# Tuning a minibinder against a DUF2497 protein

The target was a DUF2497 domain-containing protein from Alphaproteobacteria, possibly just one domain of the full protein. Its binding site ran along several helical stretches and their adjoining loops, where leucines, valines, isoleucines and alanines lay among charged and polar residues.

Target sequence: MVNKTKEILSKETAIAVKAELAKYADTFAVEDTQKILKEVVNKVASDLLKKWLNENIDKVAREILREELDKTIRKQLAKNRKK

The starting minibinder had 94 residues and met the target with two helices joined by a loop.

Starting sequence: NSLLDDILNYYKNIVFGILDDYIDIWVEILIKAQKKFKKEMKKKGKKKFSKKDKKKLVDILADILISLRNEFLEKVIKGLRELLKAILKILINN

A model of the two together, with the target as the first chain:
């Protein structure tokens, strides 16, 4: 589950980041690109990452809860064997 | 359902605030990489970037930004796990 989540993030992020930066490939040859880089970082950080979290955090949280609950039950059963 | 939604909305708002604080840091990292690339091209005697040079710079910047984003998200998921572990411990022990 975690591996599938990381894989999805990496593929979608790589496509979106490269596409956004590619819009400005000619501009990066010019010296004054700080404003453009800030716009790209904001797009990637604010729009794409915040959107991804809004769309996926519930699914990730439920996967984490299942994993941690299973660990807790197994730990509790091991404790009960010694009593 | 409503409690988990409230917890997740609270956590998201904290994460979004932290992310906004990192924007200038990420921009500075990318600017340094861009400056390093231009300095290397100057050493090679290139005053103009070819189409291949421009694509190479885009790929360098993209790789860095992807790494920064992935590292941030890994920390977000780790923090979420620690939050949910703490809540689960309270619910089970009560």
């Amino acid at each position: 589950m975690v591996n599938k989540t990381k894989e999805i993030l990496s593929k979608e992020t790589a496509i979106a980041v490269k596409a956004e930066l590619a819009k400005y490939a000619d501009t990066f040859a010019v010296e004054d690109t700080q404003k453009i880089l800030k716009e790209v970082v904001n797009k990637v950080a604010s729009d794409l990452l915040k959107k991804w979290l809004n769309e996926n955090i519930d699914k990730v949280a439920r996967e984490i809860l299942r994993e941690e609950l299973d660990k807790t039950i197994r730990k509790q059963l091991a404790k009960n064997r010694k009593k | 359902n409503s409690l988990l939604d409230d917890i997740l909305n609270y956590y998201k708002n904290i994460v979004f605030g932290i992310l906004d604080d990192y924007i200038d840091i990420w921009v500075e990292i990318l600017i340094k990489a861009q400056k390093k690339f231009k300095k290397e091209m100057k050493k090679k005697g290139k005053k103009k970037f070819s189409k291949k040079d421009k694509k190479k710079l885009v790929d360098i910047l993209a790789d860095i930004l992807i790494s920064l984003r992935n590292e941030f998200l890994e920390k977000v998921i780790k923090g979420l796990r620690e939050l949910l572990k703490a809540i689960l411990k309270i619910l089970i022990n009560n």

All structures and binding effects here were computed, so experiments might tell a different story. Each design added mutations to the working design, meaning the best one up to that point.

Design 1. The p.Lys54Ile, p.Leu65Gln and p.Leu80Phe changes hurt predicted binding badly. All sat in the binder's second helix. Ile54 gave up a salt bridge to target Asp26, and Phe80 kept target Ala61 but lost Ile64. Gln65 put a polar amide against target Val17 and Val44, where leucine had met Val17 and Val41. Valine side chains cannot satisfy an amide's hydrogen bonds, a plausible cost, though no mutation was tested alone. The starting sequence remained the working design.

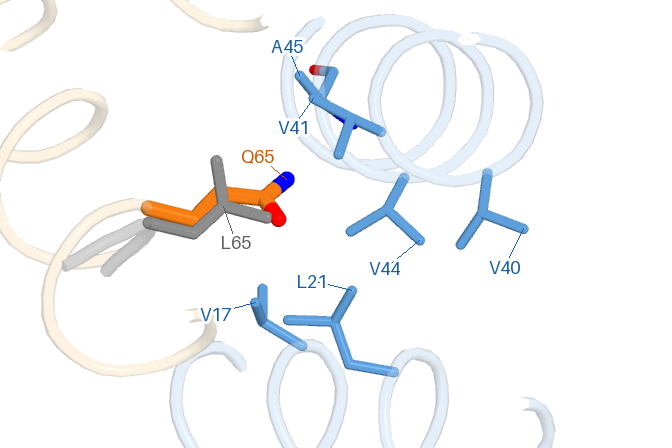
The p.Leu65Gln site, with the old side chain in gray, the new one in orange and target residues, including Val17, Val41 and Val44, in blue. Only one of the repeated predictions is pictured each time, with dashes for its possible hydrogen bonds; the text goes by what most predictions agree on, which may be fewer bonds.

Design 2. The binder was changed by p.Leu8Ile, p.Lys54Glu and p.Ile66Val, with no net effect on predicted binding. In the first helix, Ile8 still lay against target Ile57 and Ala61, while in the second, Val66 kept target Ala14 and Val17. Glu54 replaced the salt bridge to target Asp26 with a like-charge pairing, suggesting that losing this bridge had not been the main trouble in design 1. None was kept.

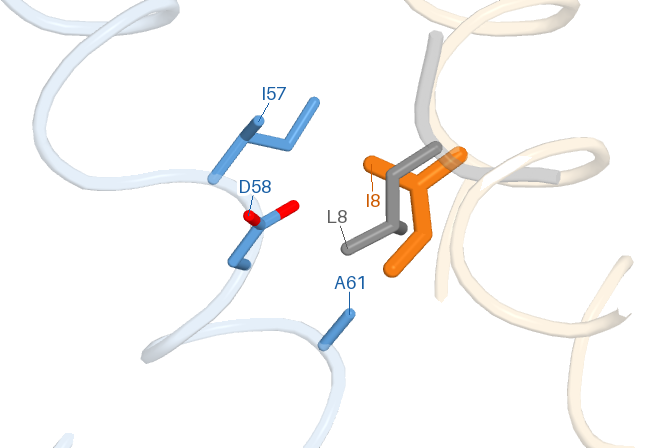
The p.Leu8Ile site beside target Ile57, Asp58 and Ala61.

Design 3. Think of p.Glu74Phe, p.Ile77Val and p.Leu84Val as a neutral set for modelled binding. Binder positions 74 and 77 had only grazed the target. Phe74 found no lasting partner, though Val77 reached target Val2. The shorter Val84 lost target Ala61 but held Ile64 and Leu65, apparently enough nonpolar contact there. The working design stayed unchanged.

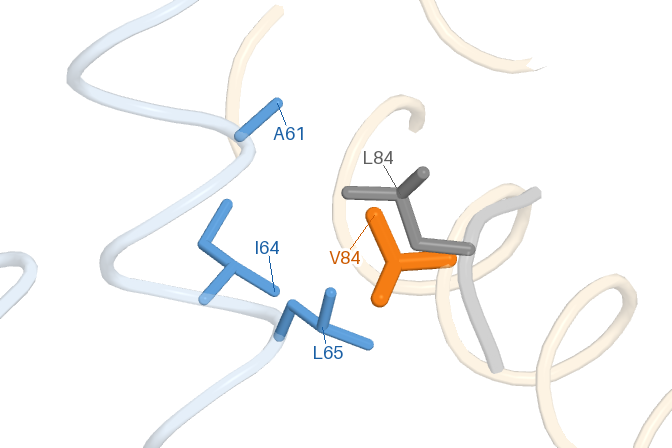
The p.Leu84Val site with target Ala61, Ile64 and Leu65.

Design 4. The p.Asp20Pro, p.Trp26Phe and p.Ile92Leu variant was predicted to bind about as well as the working design. Pro20 lost the salt bridge to target Lys50, and Phe26 only brushed target Val41 and Ala45, where tryptophan had rested. Leu92 kept target Thr72. Given these losses and proline's tendency to disrupt helices, the contacts did not readily explain the tolerance. The mutations were dropped.

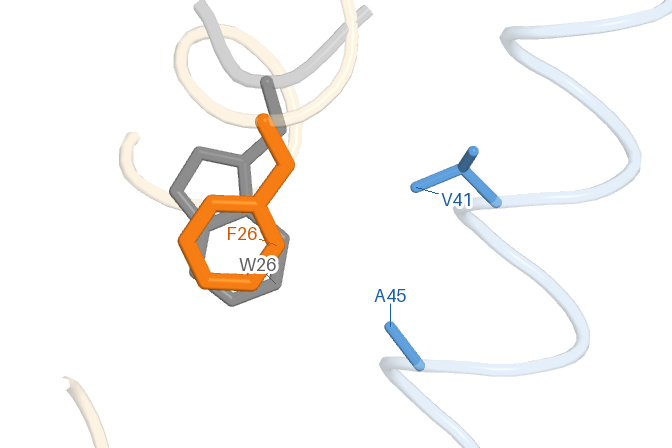
The p.Trp26Phe site near target Val41 and Ala45.

Design 5. I'd call p.Lys12Gln and p.Gln34Asn neutral for predicted binding. In the first helix, Gln12 preserved lysine's hydrogen bond to target Asn54 and its contact with Ile57, so the positive charge seemed dispensable. The shorter Asn34 hydrogen-bonded to target Thr33 in place of the Phe28 backbone, exchanging one polar partner for another. Neither mutation went forward.

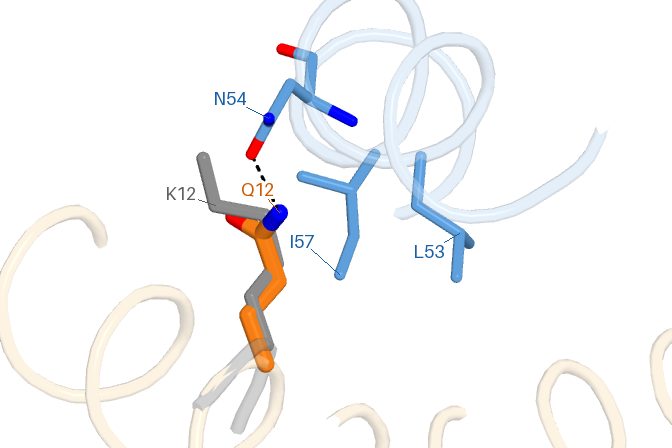
The p.Lys12Gln site with target Leu53, Asn54 and Ile57.

Design 6. The computed effect of p.Lys12Glu, p.Gln34His and p.Lys54Arg on binding was neutral. Each replacement did much of its predecessor's job, which may be why. Glu12 hydrogen-bonded to the backbone of target Asn54, His34 kept the bond to the target's Phe28 backbone and added one to Thr33, and Arg54 maintained the bridge to target Asp26. The working design stood.

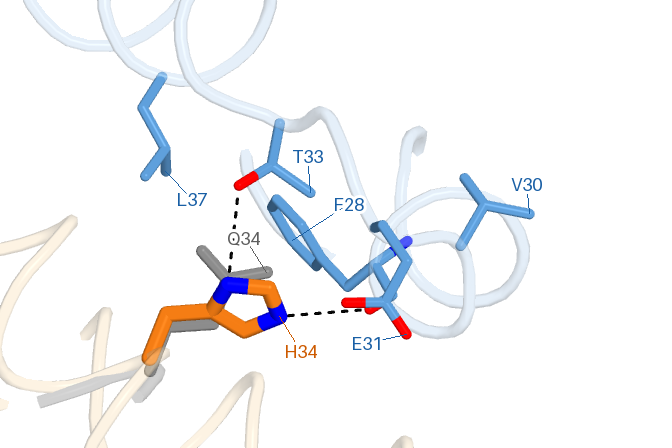
The p.Gln34His site among target Phe28, Val30, Glu31 and Thr33.

Design 7. The p.Arg69Glu and p.Leu84Ala changes were neutral for predicted binding. In the second helix, Arg69 had touched target Leu9 and Leu49 and hydrogen-bonded to Thr13, whereas Glu69 retained only Leu49. Ala84 held on to target Leu65 alone. The tolerated charge reversal suggested that arginine's polar chemistry contributed little overall in these largely nonpolar surroundings. Both mutations were set aside.

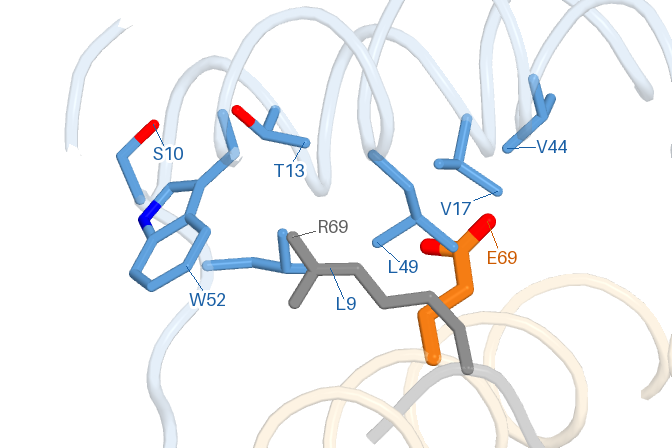
The p.Arg69Glu site with target Leu9, Thr13, Val17 and Leu49.

Design 8. The binder received p.Leu19Lys and p.Lys54Arg, and what followed was no net change in modelled binding. Leu19, in the first helix, had leaned on target Leu49 and Lys50. Lysine instead met target Ala45 and hydrogen-bonded to Ser46, plausibly using both its hydrocarbon stem and its polar tip. Arg54 again paired with target Asp26. Neither was retained.

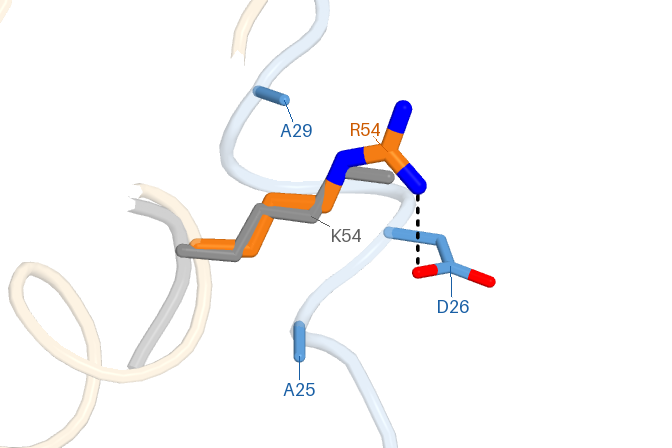
The p.Lys54Arg site beside target Ala25, Asp26 and Ala29.

Design 9. Think of p.Ile23Leu, p.Leu84Met and p.Leu88Ile as an even trade for predicted binding. Leu23 kept target Val41 and exchanged Lys38 for Ser46. Met84 preserved leucine's partners, and Ile88 added target Leu65 and Thr72. Binder Leu4 and Leu8 lost contacts in the same region, perhaps offsetting that gain. The working design did not change.

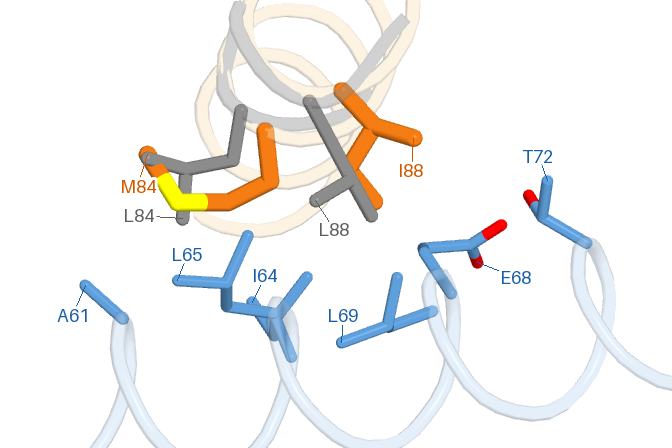
The p.Leu88Ile and p.Leu84Met sites along target Ala61, Ile64, Leu65, Glu68, Leu69 and Thr72.

Design 10. The p.Leu4Ser, p.Leu80Gln and p.Arg81Tyr variant was expected to bind far less avidly than the working design. Ser4 no longer reached target Arg62 or Leu65, Gln80 lost target Ala61 and Ile64, and Tyr81 gave up salt bridges to target Glu67 and Glu68. All three positions faced the same helical stretch, so stripping away nonpolar contact and charge pairing together probably loosened that end of the interface. Their separate shares were unknown, and all were discarded.

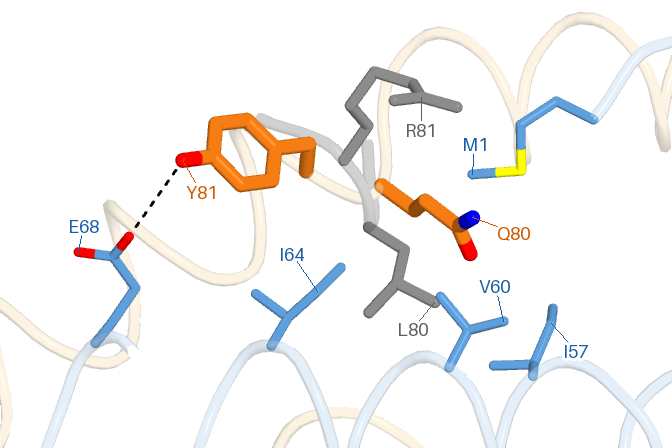
The p.Arg81Tyr and p.Leu80Gln sites with target Ile57, Val60, Ile64 and Glu68, with the old binder laid onto the new pose.

Design 11. I'd call p.Lys12Met with p.Arg69Met a winner for predicted binding. Met12 gave up the hydrogen bond to target Asn54 and settled against Leu53 and Ile57. Met69 lost target Thr13 but kept Leu9 and Leu49 and added Val17 and Ala45. Flexible, uncharged methionine probably suited these greasy patches by filling space without the cost of burying a charge. Elsewhere, binder Asp63 gained a salt bridge to target Lys18, while binder Asp20 lost its bridge to target Lys50. Neither mutation could take sole credit, and both entered the working design.

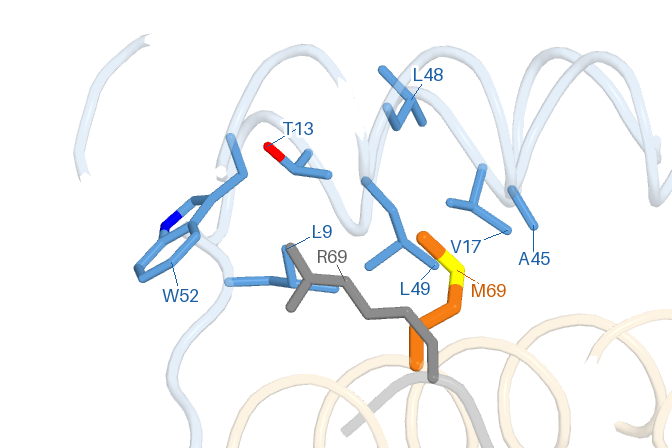
The p.Arg69Met site among target Leu9, Thr13, Val17, Ala45 and Leu49.

Design 12. The effect of p.Ile23Gln, p.Val27Gln and p.Leu61Val on computed binding was negative. Both first-helix glutamines lay against target Val41, and Gln27 gained a hydrogen bond to target Asn42. In the second helix, Val61 touched target Leu21 where leucine had reached Phe28. Binder Asp24 also lost its bridge to target Lys38. Polar groups over a nonpolar patch, or the lost aromatic contact, may have outweighed the new bond. Design 11 remained the working design.

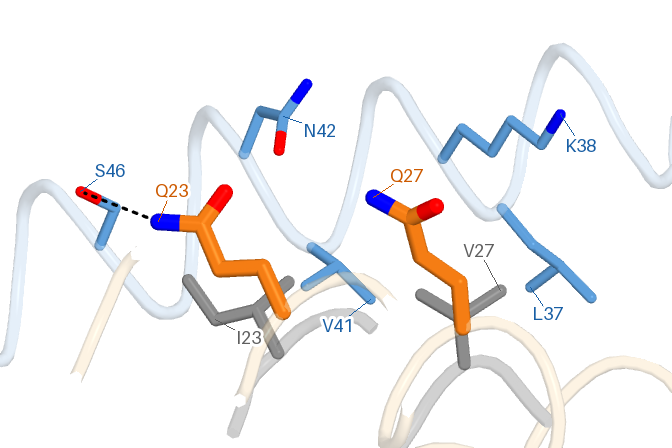
The p.Ile23Gln and p.Val27Gln sites facing target Lys38, Val41, Asn42 and Ser46.

Design 13. The p.Asp20Asn, p.Leu65Met and p.Phe72Tyr changes were neutral for modelled binding. Binder position 20 stayed on the fringe, and Tyr72 kept target Leu49. Met65 spread beyond target Val17 and Val41 to Leu21, Val44 and Ala45, while binder Leu19 and Ile23 lost some contact. The broader reach brought no evident net benefit, and the set was not kept.

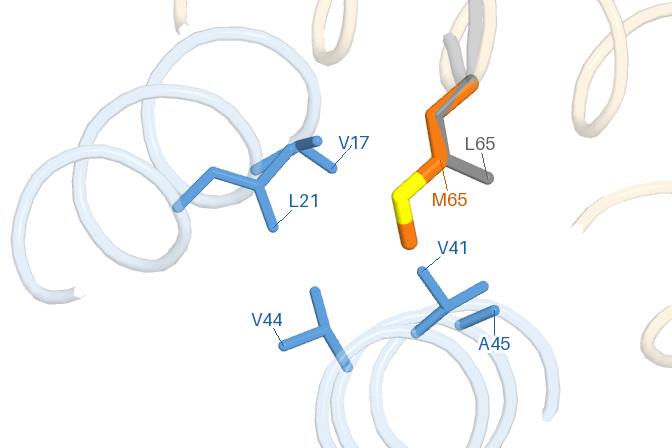
The p.Leu65Met site with target Val17, Leu21, Val41, Val44 and Ala45.

Design 14. Changing the binder by p.Met12Gln, p.Leu30Ile and p.Leu88Lys had no net effect on predicted binding. Gln12 recovered the hydrogen bond to target Asn54 but lost Leu53, and Ile30 added target Leu37. Lys88 traded contact with target Leu65 for a salt bridge to Glu68 and a hydrogen bond to Thr72. Met69 may therefore have mattered more than Met12 in design 11, although these new contacts could have masked a loss. The working design kept both methionines and took none of these mutations.

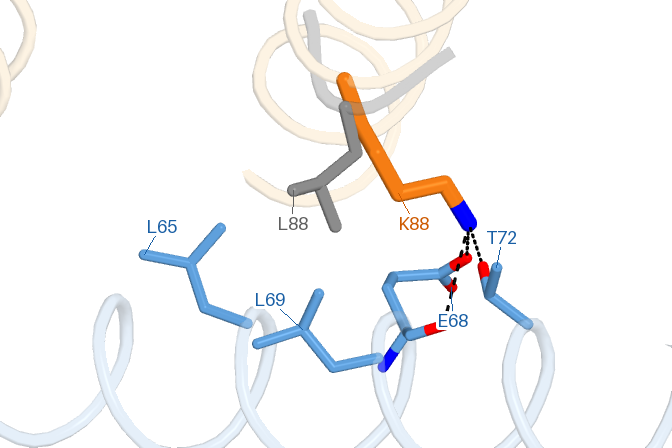
The p.Leu88Lys site beside target Leu65, Glu68, Leu69 and Thr72.

Design 15. Think of p.Leu19Met, p.Trp26Phe and p.Lys38Leu as an upgrade to predicted binding. All lay in the first helix. Met19 kept target Lys50 and moved from polar Ser46 to nonpolar Leu49, plausibly a better match. Leu38 rested against target Ala29 and Glu31, giving up lysine's hydrogen bonds to the backbone of Phe28 and Glu31. Phe26 only skimmed target Ala45 and Leu49, and binder Asp24 lost its bridge to target Lys38. With these losses, the contacts explained the gain only partly and singled out no mutation. All three joined the working design.

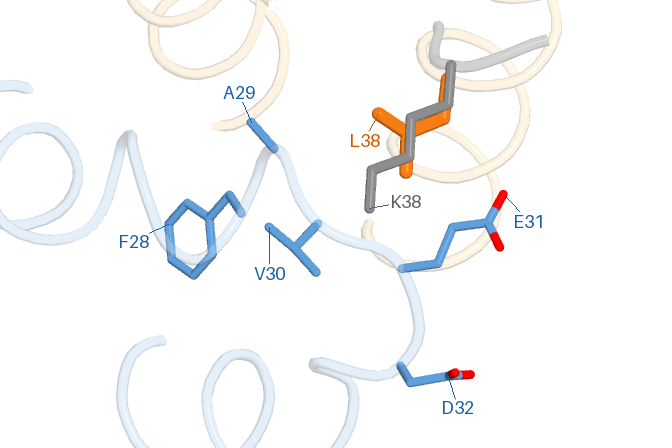
The p.Lys38Leu site beside target Phe28, Ala29, Val30, Glu31 and Asp32.

Design 16. The p.Ile66Val, p.Glu74Lys and p.Lys75Ile variant was predicted to bind about as well as the working design. Along the second helix, Val66 kept target Ala14 and Val17, Lys74 met target Ile8, and position 75 still had no regular partner. The salt bridge to target Lys18 passed from binder Asp63 to Asp59, which looked like an even exchange. These mutations were left behind.

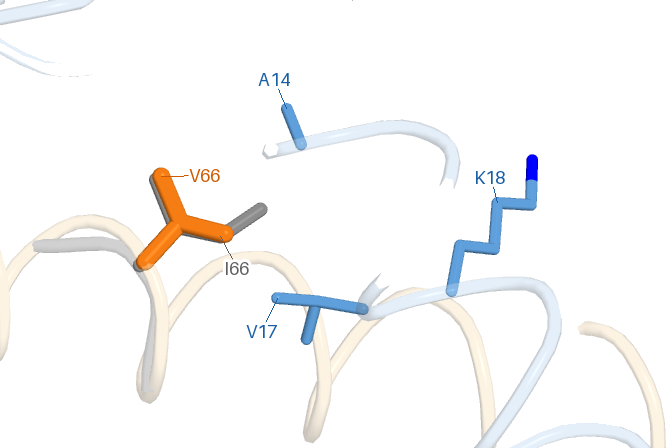
The p.Ile66Val site with target Ala14, Val17 and Lys18.

The best overall was design 15, carrying p.Lys12Met, p.Leu19Met, p.Trp26Phe, p.Lys38Leu and p.Arg69Met. Its predicted binding was far better than that of the starting design, and its interface was modelled with confidence.

Final sequence: NSLLDDILNYYMNIVFGIMDDYIDIFVEILIKAQKKFLKEMKKKGKKKFSKKDKKKLVDILADILISLMNEFLEKVIKGLRELLKAILKILINN

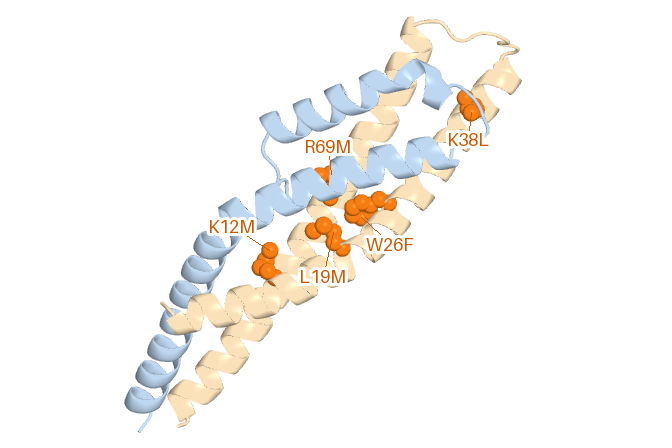
The whole final complex, with the target in pale blue, the binder in pale orange and side chains that differ from the start as orange spheres.

For this target, the predictions favored a long nonpolar face across both binder helices. In the second helix, Leu61 met target Phe28, Leu65 covered target Val17 and Val41, Met69 and Leu73 lay against target Leu9 and Leu49, and Leu80 met target Ala61 and Ile64. In the first, the favored combination had methionines at 12 and 19, aliphatic residues at 4, 23 and 27, and leucine at 38. Charged partners complemented that face, notably binder Arg81 opposite target Glu67 and Glu68.

Binder positions 12, 20, 34, 54, 84 and 88 accepted varied side chains, and several salt bridges and hydrogen bonds appeared expendable. The clearest pattern to avoid was replacing aliphatic interface residues with polar ones at binder positions 4, 23, 27, 65 and 80. Those mutations were only tested in groups, but every design with weaker predicted binding had put glutamine where an aliphatic side chain once met the target.